Substitutions in a minibinder against the ATPase of an Fe-S cluster assembly ABC-type system

The target was the ATPase of an ABC-type transport system associated with Fe-S cluster assembly.

Target sequence: MSAILEIQSLHANVGDKQILRGVNLTIGAGEVHAIMGPNGSGKSTLSNVILGHPKYTITSGDILFRGESILKLSTDERARLGLFLSFQYPTALPGVTIGNFLKSILKAHRGKDVPVKEFKQELKTAMDLLEVPQSFIGRYVNDGFSGGEKKRAEILQMNLLKPVLSILDETDSGLDIDALRIVSEGINANRNPERSILLITHYQRMLNYIVPDFVHVFADGRILETGGKDLSLKLEEVGYDWILEREGVK

Starting minibinder: RDALDAYIYFADRDPETGQIWFRLGLEMDVDDDGKDDHVSADVKYTGDKATIKAKRGDREATVDVDLPPTSPDSVDLAAIVAAVKKALR

Backbone model:
């Protein structure tokens, strides 16, 4: 019965500019939530504030993760509590293979070395699920990757880490239909009643594969409306203008 | 053991200045006592230079390094780790 994430009247700035204007959001265990809004609405700002990105200053409110405030925790401390965020701007790491990167993250999150045999078995299982060829693990992280390859690498990491909450920012993924399906299947395969998902998206496309329990329309630093999947379908059909005008954002 | 234990927690680019900013988590033996320490490092690139703010427990250090030119979307992780280890020793 406890929430995995609880955002309580959250206000935040970048410098002197206010960017979150009283956000309330509760994510229960096993739930799938979608944050939707037009391009430029600031929905990635919310995910970065939850992450603890240091350019944002929380001016009031709180963020509880698994019942504990995370406001004073760094991004790495939040990640080790079971929070996962996929990035919109993945950075290449020349000289670091995918295999070594994944082993290093597992060591950091489990607090101990992972025996090579166990790592290889877990990795093979996740790679088969995501239809990733074996040659991929010898490539350098994000070096020359297509958009689909970058996303598969992120979801591979997610499947190995098995986070309590996955924040998946998909506002500009650039995936073709086949890649979108495979990535979505990998995300769904990681779900269970104790693992929750927060999707940040502009479009309905991914929500056809990862069906949300709740849809939140986000603009002007706040949630304008919360509904079910019918809300996301309406937004695909008629766009955002009706709700932006209703709420005085536009 | 010989693999570099690093991961990225965020990466961002300032659209007005072009500054690249990211945070690394590192597991490394800073003082050569045989035990890895958790180190966090904020790295901000401006041109061919990087400012690294590194933290190990209560110990903090800021290091300015000249890094070779790289793609704005990539890092010289080995150079960063070397600079951090020296600064926090």

All structures and changes in binding described here came from prediction, not from measurement.

The binder substitution Pro72Ile ranked worse than the starting design, which remained the reference. The loop proline had only grazed the target's Tyr89, and the mutant could not be placed on the target with confidence. So faint a contact hardly explains the loss, though proline may have helped set the loop's shape.

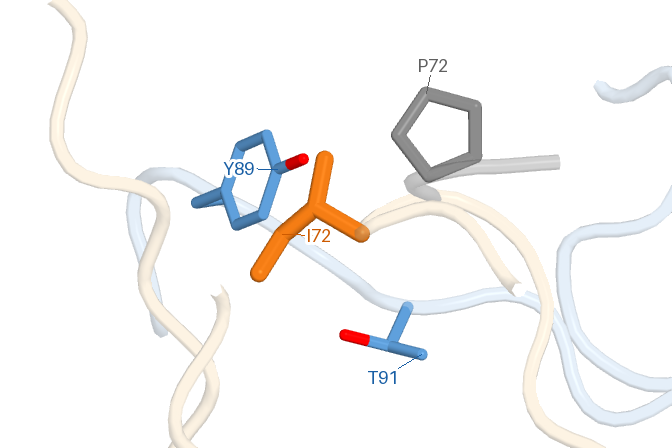
Pro72Ile, laid onto the earlier design's pose near the target's Tyr89 and Thr91, with the old side chain gray, the new one orange and target residues blue. In every panel, a dashed line is a polar contact in that particular model; the description keeps to bonds found in a majority of the models.

Leu77Gln was predicted to diminish binding and was discarded. Leu77, in the binder's helix, had made marginal contact with the target's Val96, and glutamine left no reliable model of the complex. A polar amide may be ill suited to this greasy spot.

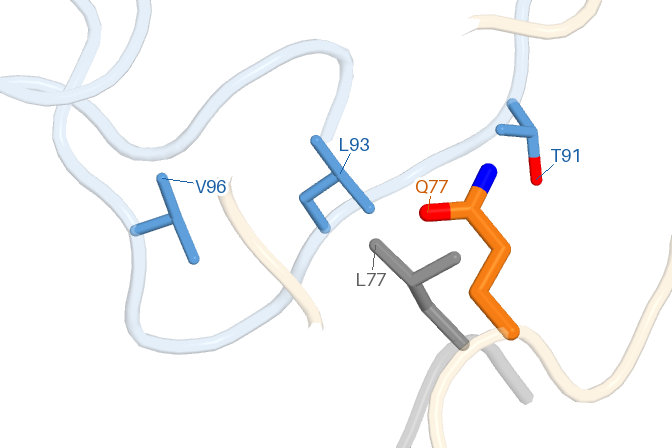
Leu77Gln with the target's Thr91, Leu93 and Val96.

Asp73Arg came out behind in the prediction. The binder's aspartate had hydrogen-bonded to the target's Tyr89 and paired its backbone with that of Ala92. With arginine the binding mode became uncertain, perhaps because a long cation cannot stand in for a short hydrogen-bond acceptor. Asp73 stayed.

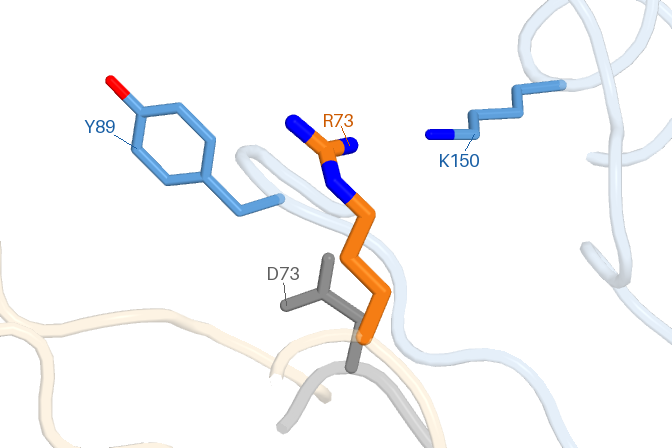
Asp73Arg with the target's Tyr89 and Lys150.

Leu77Lys was inferior by the score and was also dropped. Like glutamine, lysine replaced the light touch on the target's Val96 and gave no trustworthy pose. Together these mutants suggested a need for a hydrophobic residue here, possibly as much for the binder's fold as for the interface.

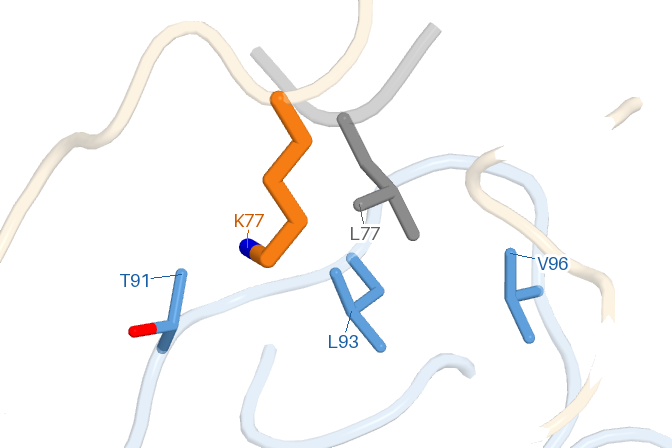
Leu77Lys with the target's Thr91, Leu93 and Val96.

Asp5Tyr ranked about level with the reference and was not adopted. The aspartate had formed a hydrogen bond to the target's Ser104 and a salt bridge to Lys107, whereas tyrosine simply lay against Ser104. The binder's His38 also lost its hydrogen bond to the target's Arg80, and its Ser74 came away from Ala92. The polar links at position 5 seemed dispensable, or the new packing made up for them.

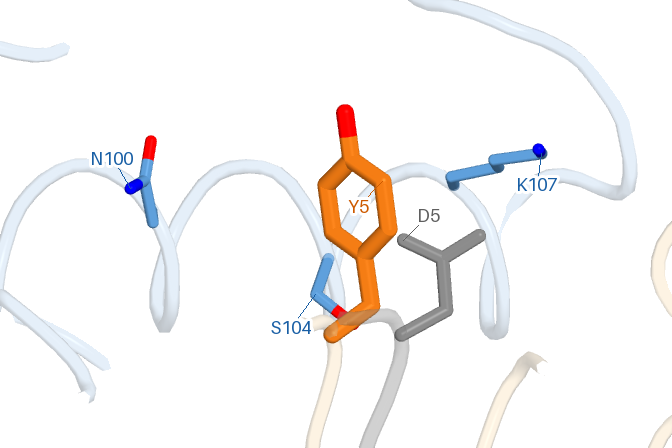
Asp5Tyr with the target's Asn100, Ser104 and Lys107.

Asp5Asn + Arg13Tyr + Ser74Val was predicted to stabilize the complex and became the reference. On the binder, Asn5 gave up the aspartate's polar links and only brushed the target's Ser104. Tyr13 packed against the target's Tyr89 as arginine had, but without the hydrogen bond, and Val74 took over serine's contacts with Ala92 and Pro94, a nonpolar pair that should suit it.

Elsewhere, the binder's Phe22 met the target's Thr91, while its Pro72 settled against Tyr89 and made a backbone hydrogen bond to Thr91. The links from binder Asp36 to target Lys107 and from binder His38 to target Arg80 disappeared. Overall, packing appeared to replace polar contacts, but no single substitution could be credited.

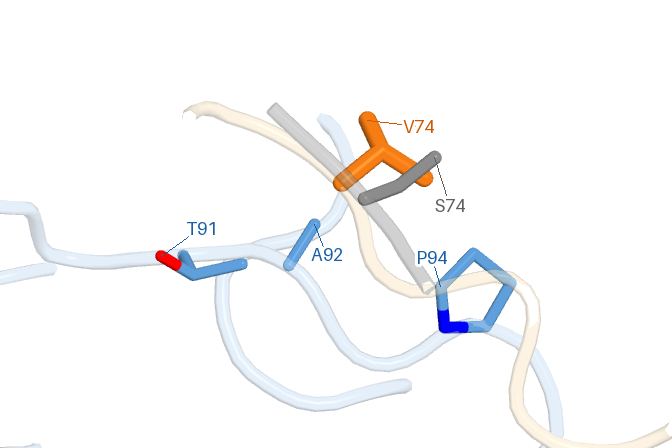
Ser74Val with the target's Thr91, Ala92 and Pro94.

Ala3Glu came out ahead in the prediction and was carried forward. Alanine had just reached the target's Gly95, and glutamate just reached Asn100 instead. A carboxylate is a plausible partner for an amide, but these slight contacts did not account for the gain.

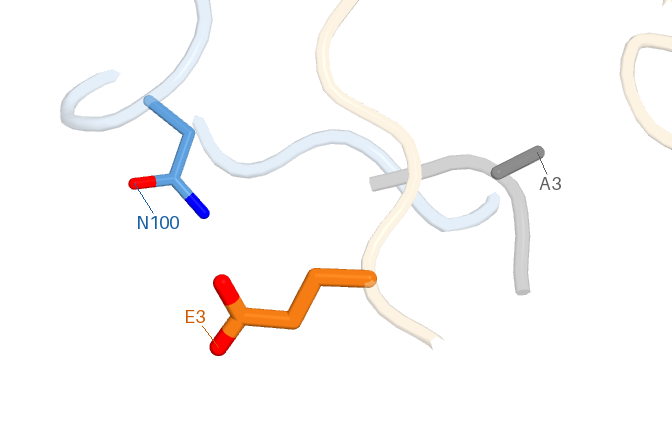
Ala3Glu near the target's Asn100, with the old binder laid onto the new pose.

Phe10Arg was predicted to destabilize the complex severely and was rejected. From the binder's first strand, the phenyl ring had nestled among the target's Leu51, His53, Pro54 and Thr75. With arginine, no convincing complex emerged. The likely cost was removing a hydrophobic anchor and putting a charge into a largely nonpolar pocket.

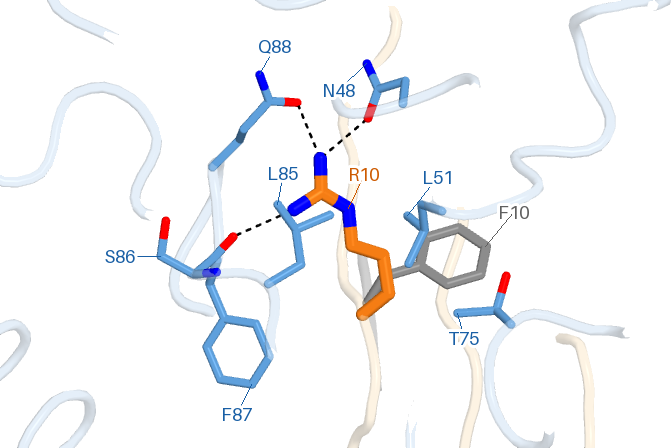
Phe10Arg with the target's Asn48, Leu51, Thr75 and Leu85 through Gln88.

Glu27Trp was predicted to boost binding greatly, making it the new reference. The glutamate, on the binder's second strand, had scarcely contacted the target's Lys107. Tryptophan spread across Ser104, Lys107 and Ala108 of that helix and hydrogen-bonded to the Ser104 backbone. A broad ring with its own donor probably suited a surface where small side chains leave the backbone accessible. The binder's Leu4 backbone and Asn5 also gained hydrogen bonds to the target's Asn100, and its Lys55 formed a salt bridge with the target's Glu77, although its Phe22 left Thr91.

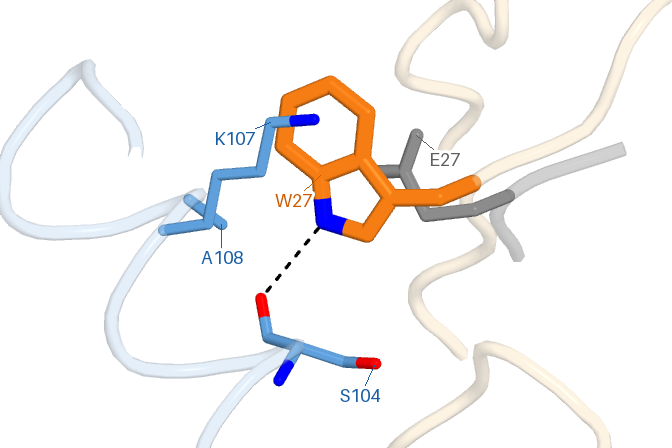
Glu27Trp with the target's Ser104, Lys107 and Ala108.

Asp12Glu left predicted binding essentially unchanged, so aspartate was retained. Both acids hydrogen-bonded to the target's His53, but the longer one shifted its packing from His53 to the target's Lys55 and formed a salt bridge there. The binder's Tyr9 gained contact with the target's Thr75, and its Pro72 a backbone hydrogen bond to Tyr89. Against that, binder Lys55 parted from target Glu77, and binder Val75 from target Leu93. The exchanges apparently balanced.

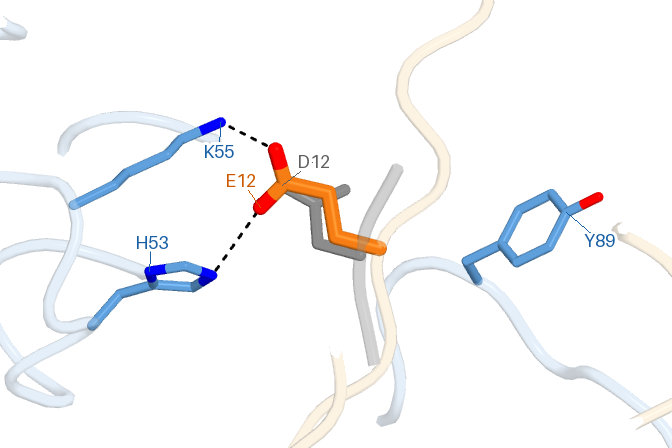
Asp12Glu with the target's His53, Lys55 and Tyr89.

Arg1Ala was neither superior nor inferior by the score, and the reference stood. Neither residue at the binder's N-terminus held a lasting contact with the target. The hydrogen bonds from the binder's Leu4 and Asn5 to the target's Asn100 vanished, which suggested that they contributed little.

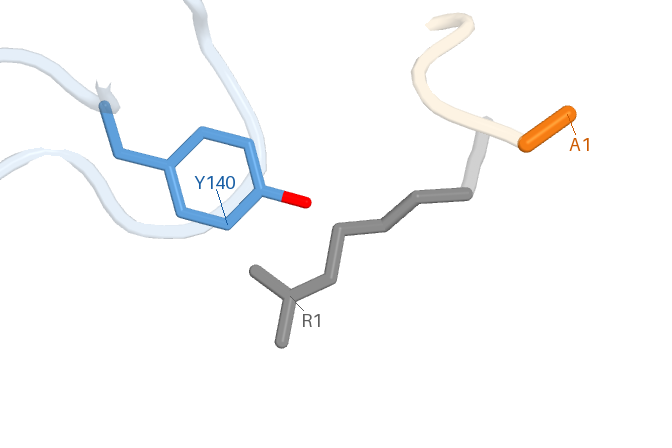
Arg1Ala with the target's Tyr140.

With Arg23Gln the ranking barely moved, and arginine was kept. It had rested on the target's Thr75 and formed a salt bridge with Asp76. Glutamine packed against both and hydrogen-bonded to the Asp76 backbone, so a neutral polar contact seemed to serve as well as the ion pair.

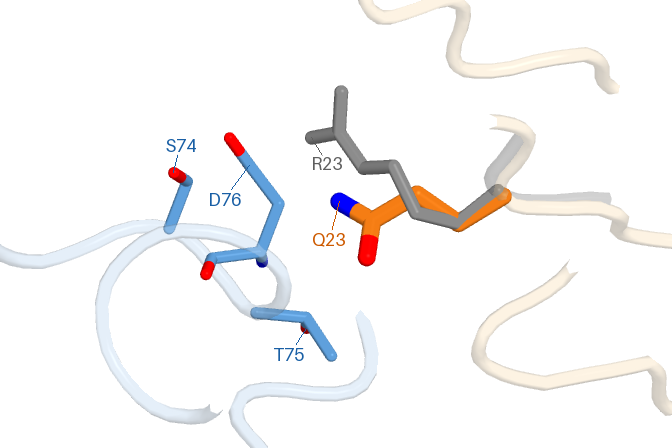
Arg23Gln with the target's Ser74, Thr75 and Asp76.

Val75Ile ranked better and joined the reference. Both binder residues paired their backbone with the target's Ala92 and packed on Thr91, though isoleucine lost valine's contact with Leu93. The binder's Glu3 now hydrogen-bonded to the target's Asn100, while Leu4 and Asn5 ceased to. Isoleucine preserves the beta branching that favors an extended backbone, but the contacts offered no clear reason for its advantage.

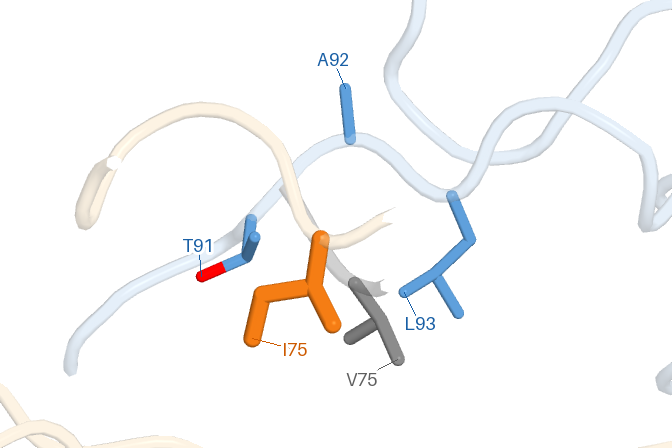
Val75Ile with the target's Thr91, Ala92 and Leu93.

Trp27Asp fell far behind in the prediction, and tryptophan stayed. The ring's cover over the target's Ser104, Lys107 and Ala108 was gone, along with its hydrogen bond, leaving a weak touch on Lys107. The binder's Tyr9 also lost its packing on the target's Ile105 and its hydrogen bond to His109. Like the original glutamate, aspartate appeared to gain little from the nearby lysine.

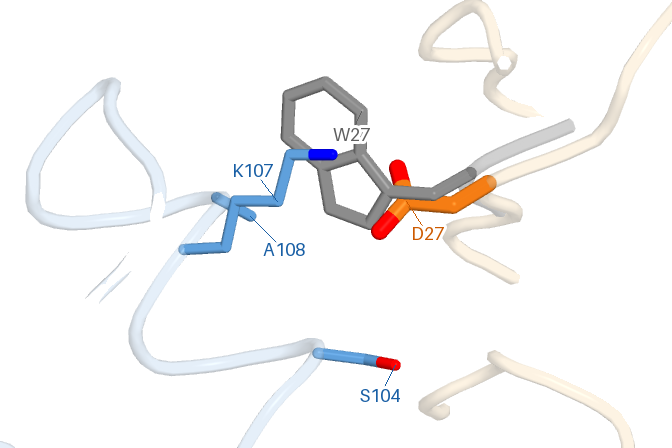
Trp27Asp with the target's Ser104, Lys107 and Ala108.

Arg23Asn made no appreciable difference to predicted binding and was not taken up. The salt bridge to the target's Asp76 gave way to packing on Thr75, which the binder's Tyr9 now contacted too. As with glutamine, the positive charge seemed unnecessary.

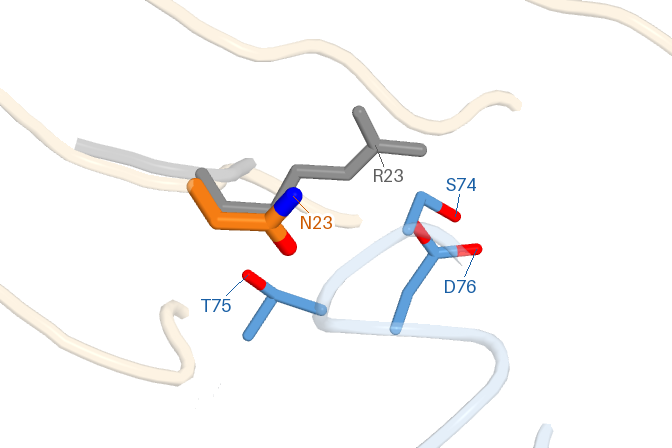
Arg23Asn with the target's Ser74, Thr75 and Asp76.

The best design carried Ala3Glu + Asp5Asn + Arg13Tyr + Glu27Trp + Ser74Val + Val75Ile. It ranked far better than the starting minibinder, and its interface was predicted with confidence.

Final minibinder: RDELNAYIYFADYDPETGQIWFRLGLWMDVDDDGKDDHVSADVKYTGDKATIKAKRGDREATVDVDLPPTSPDVIDLAAIVAAVKKALR

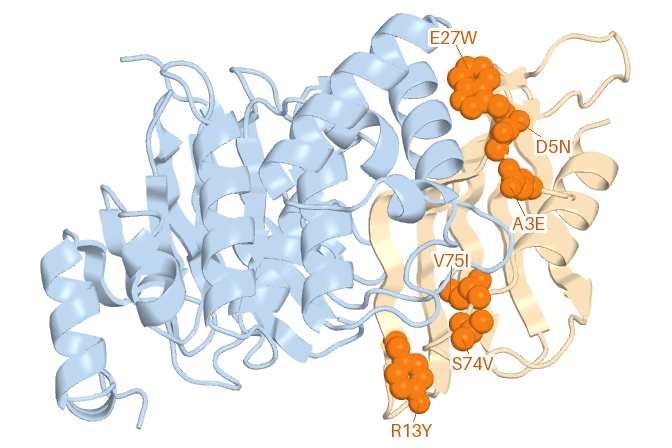
The whole final complex, with the target pale blue, the binder pale orange and side chains that differ from the start as orange spheres.

Against this target, the predictions favored large aromatic side chains on the binder's strands. The clearest cases were Phe10, in the pocket formed by the target's Leu51, His53, Pro54 and Thr75, and Trp27, across the target's Ser104, Lys107 and Ala108. The binder's Tyr7, Ile8, Tyr9 and Trp21 extended this packing in the model, although none was varied.

Along the target's loop from Tyr89 to Pro94, the favored binder had Pro72, a hydrogen-bonding Asp73 and Ile75, with the backbone at 73 and 75 paired to the target's Ala92. Tyr13 and Val74 also lay there but were only tested within a combined mutant. Glutamate was preferred to alanine at binder position 3, near the target's Asn100, and either acid served at position 12, beside the target's His53 and Lys55.

Binder positions 1, 5 and 23 tolerated the substitutions tried, and the salt bridges at 5 and 23 appeared optional. The predictions argued against arginine at 10 or 73, an acid at 27, isoleucine for Pro72, and polar replacements for Leu77.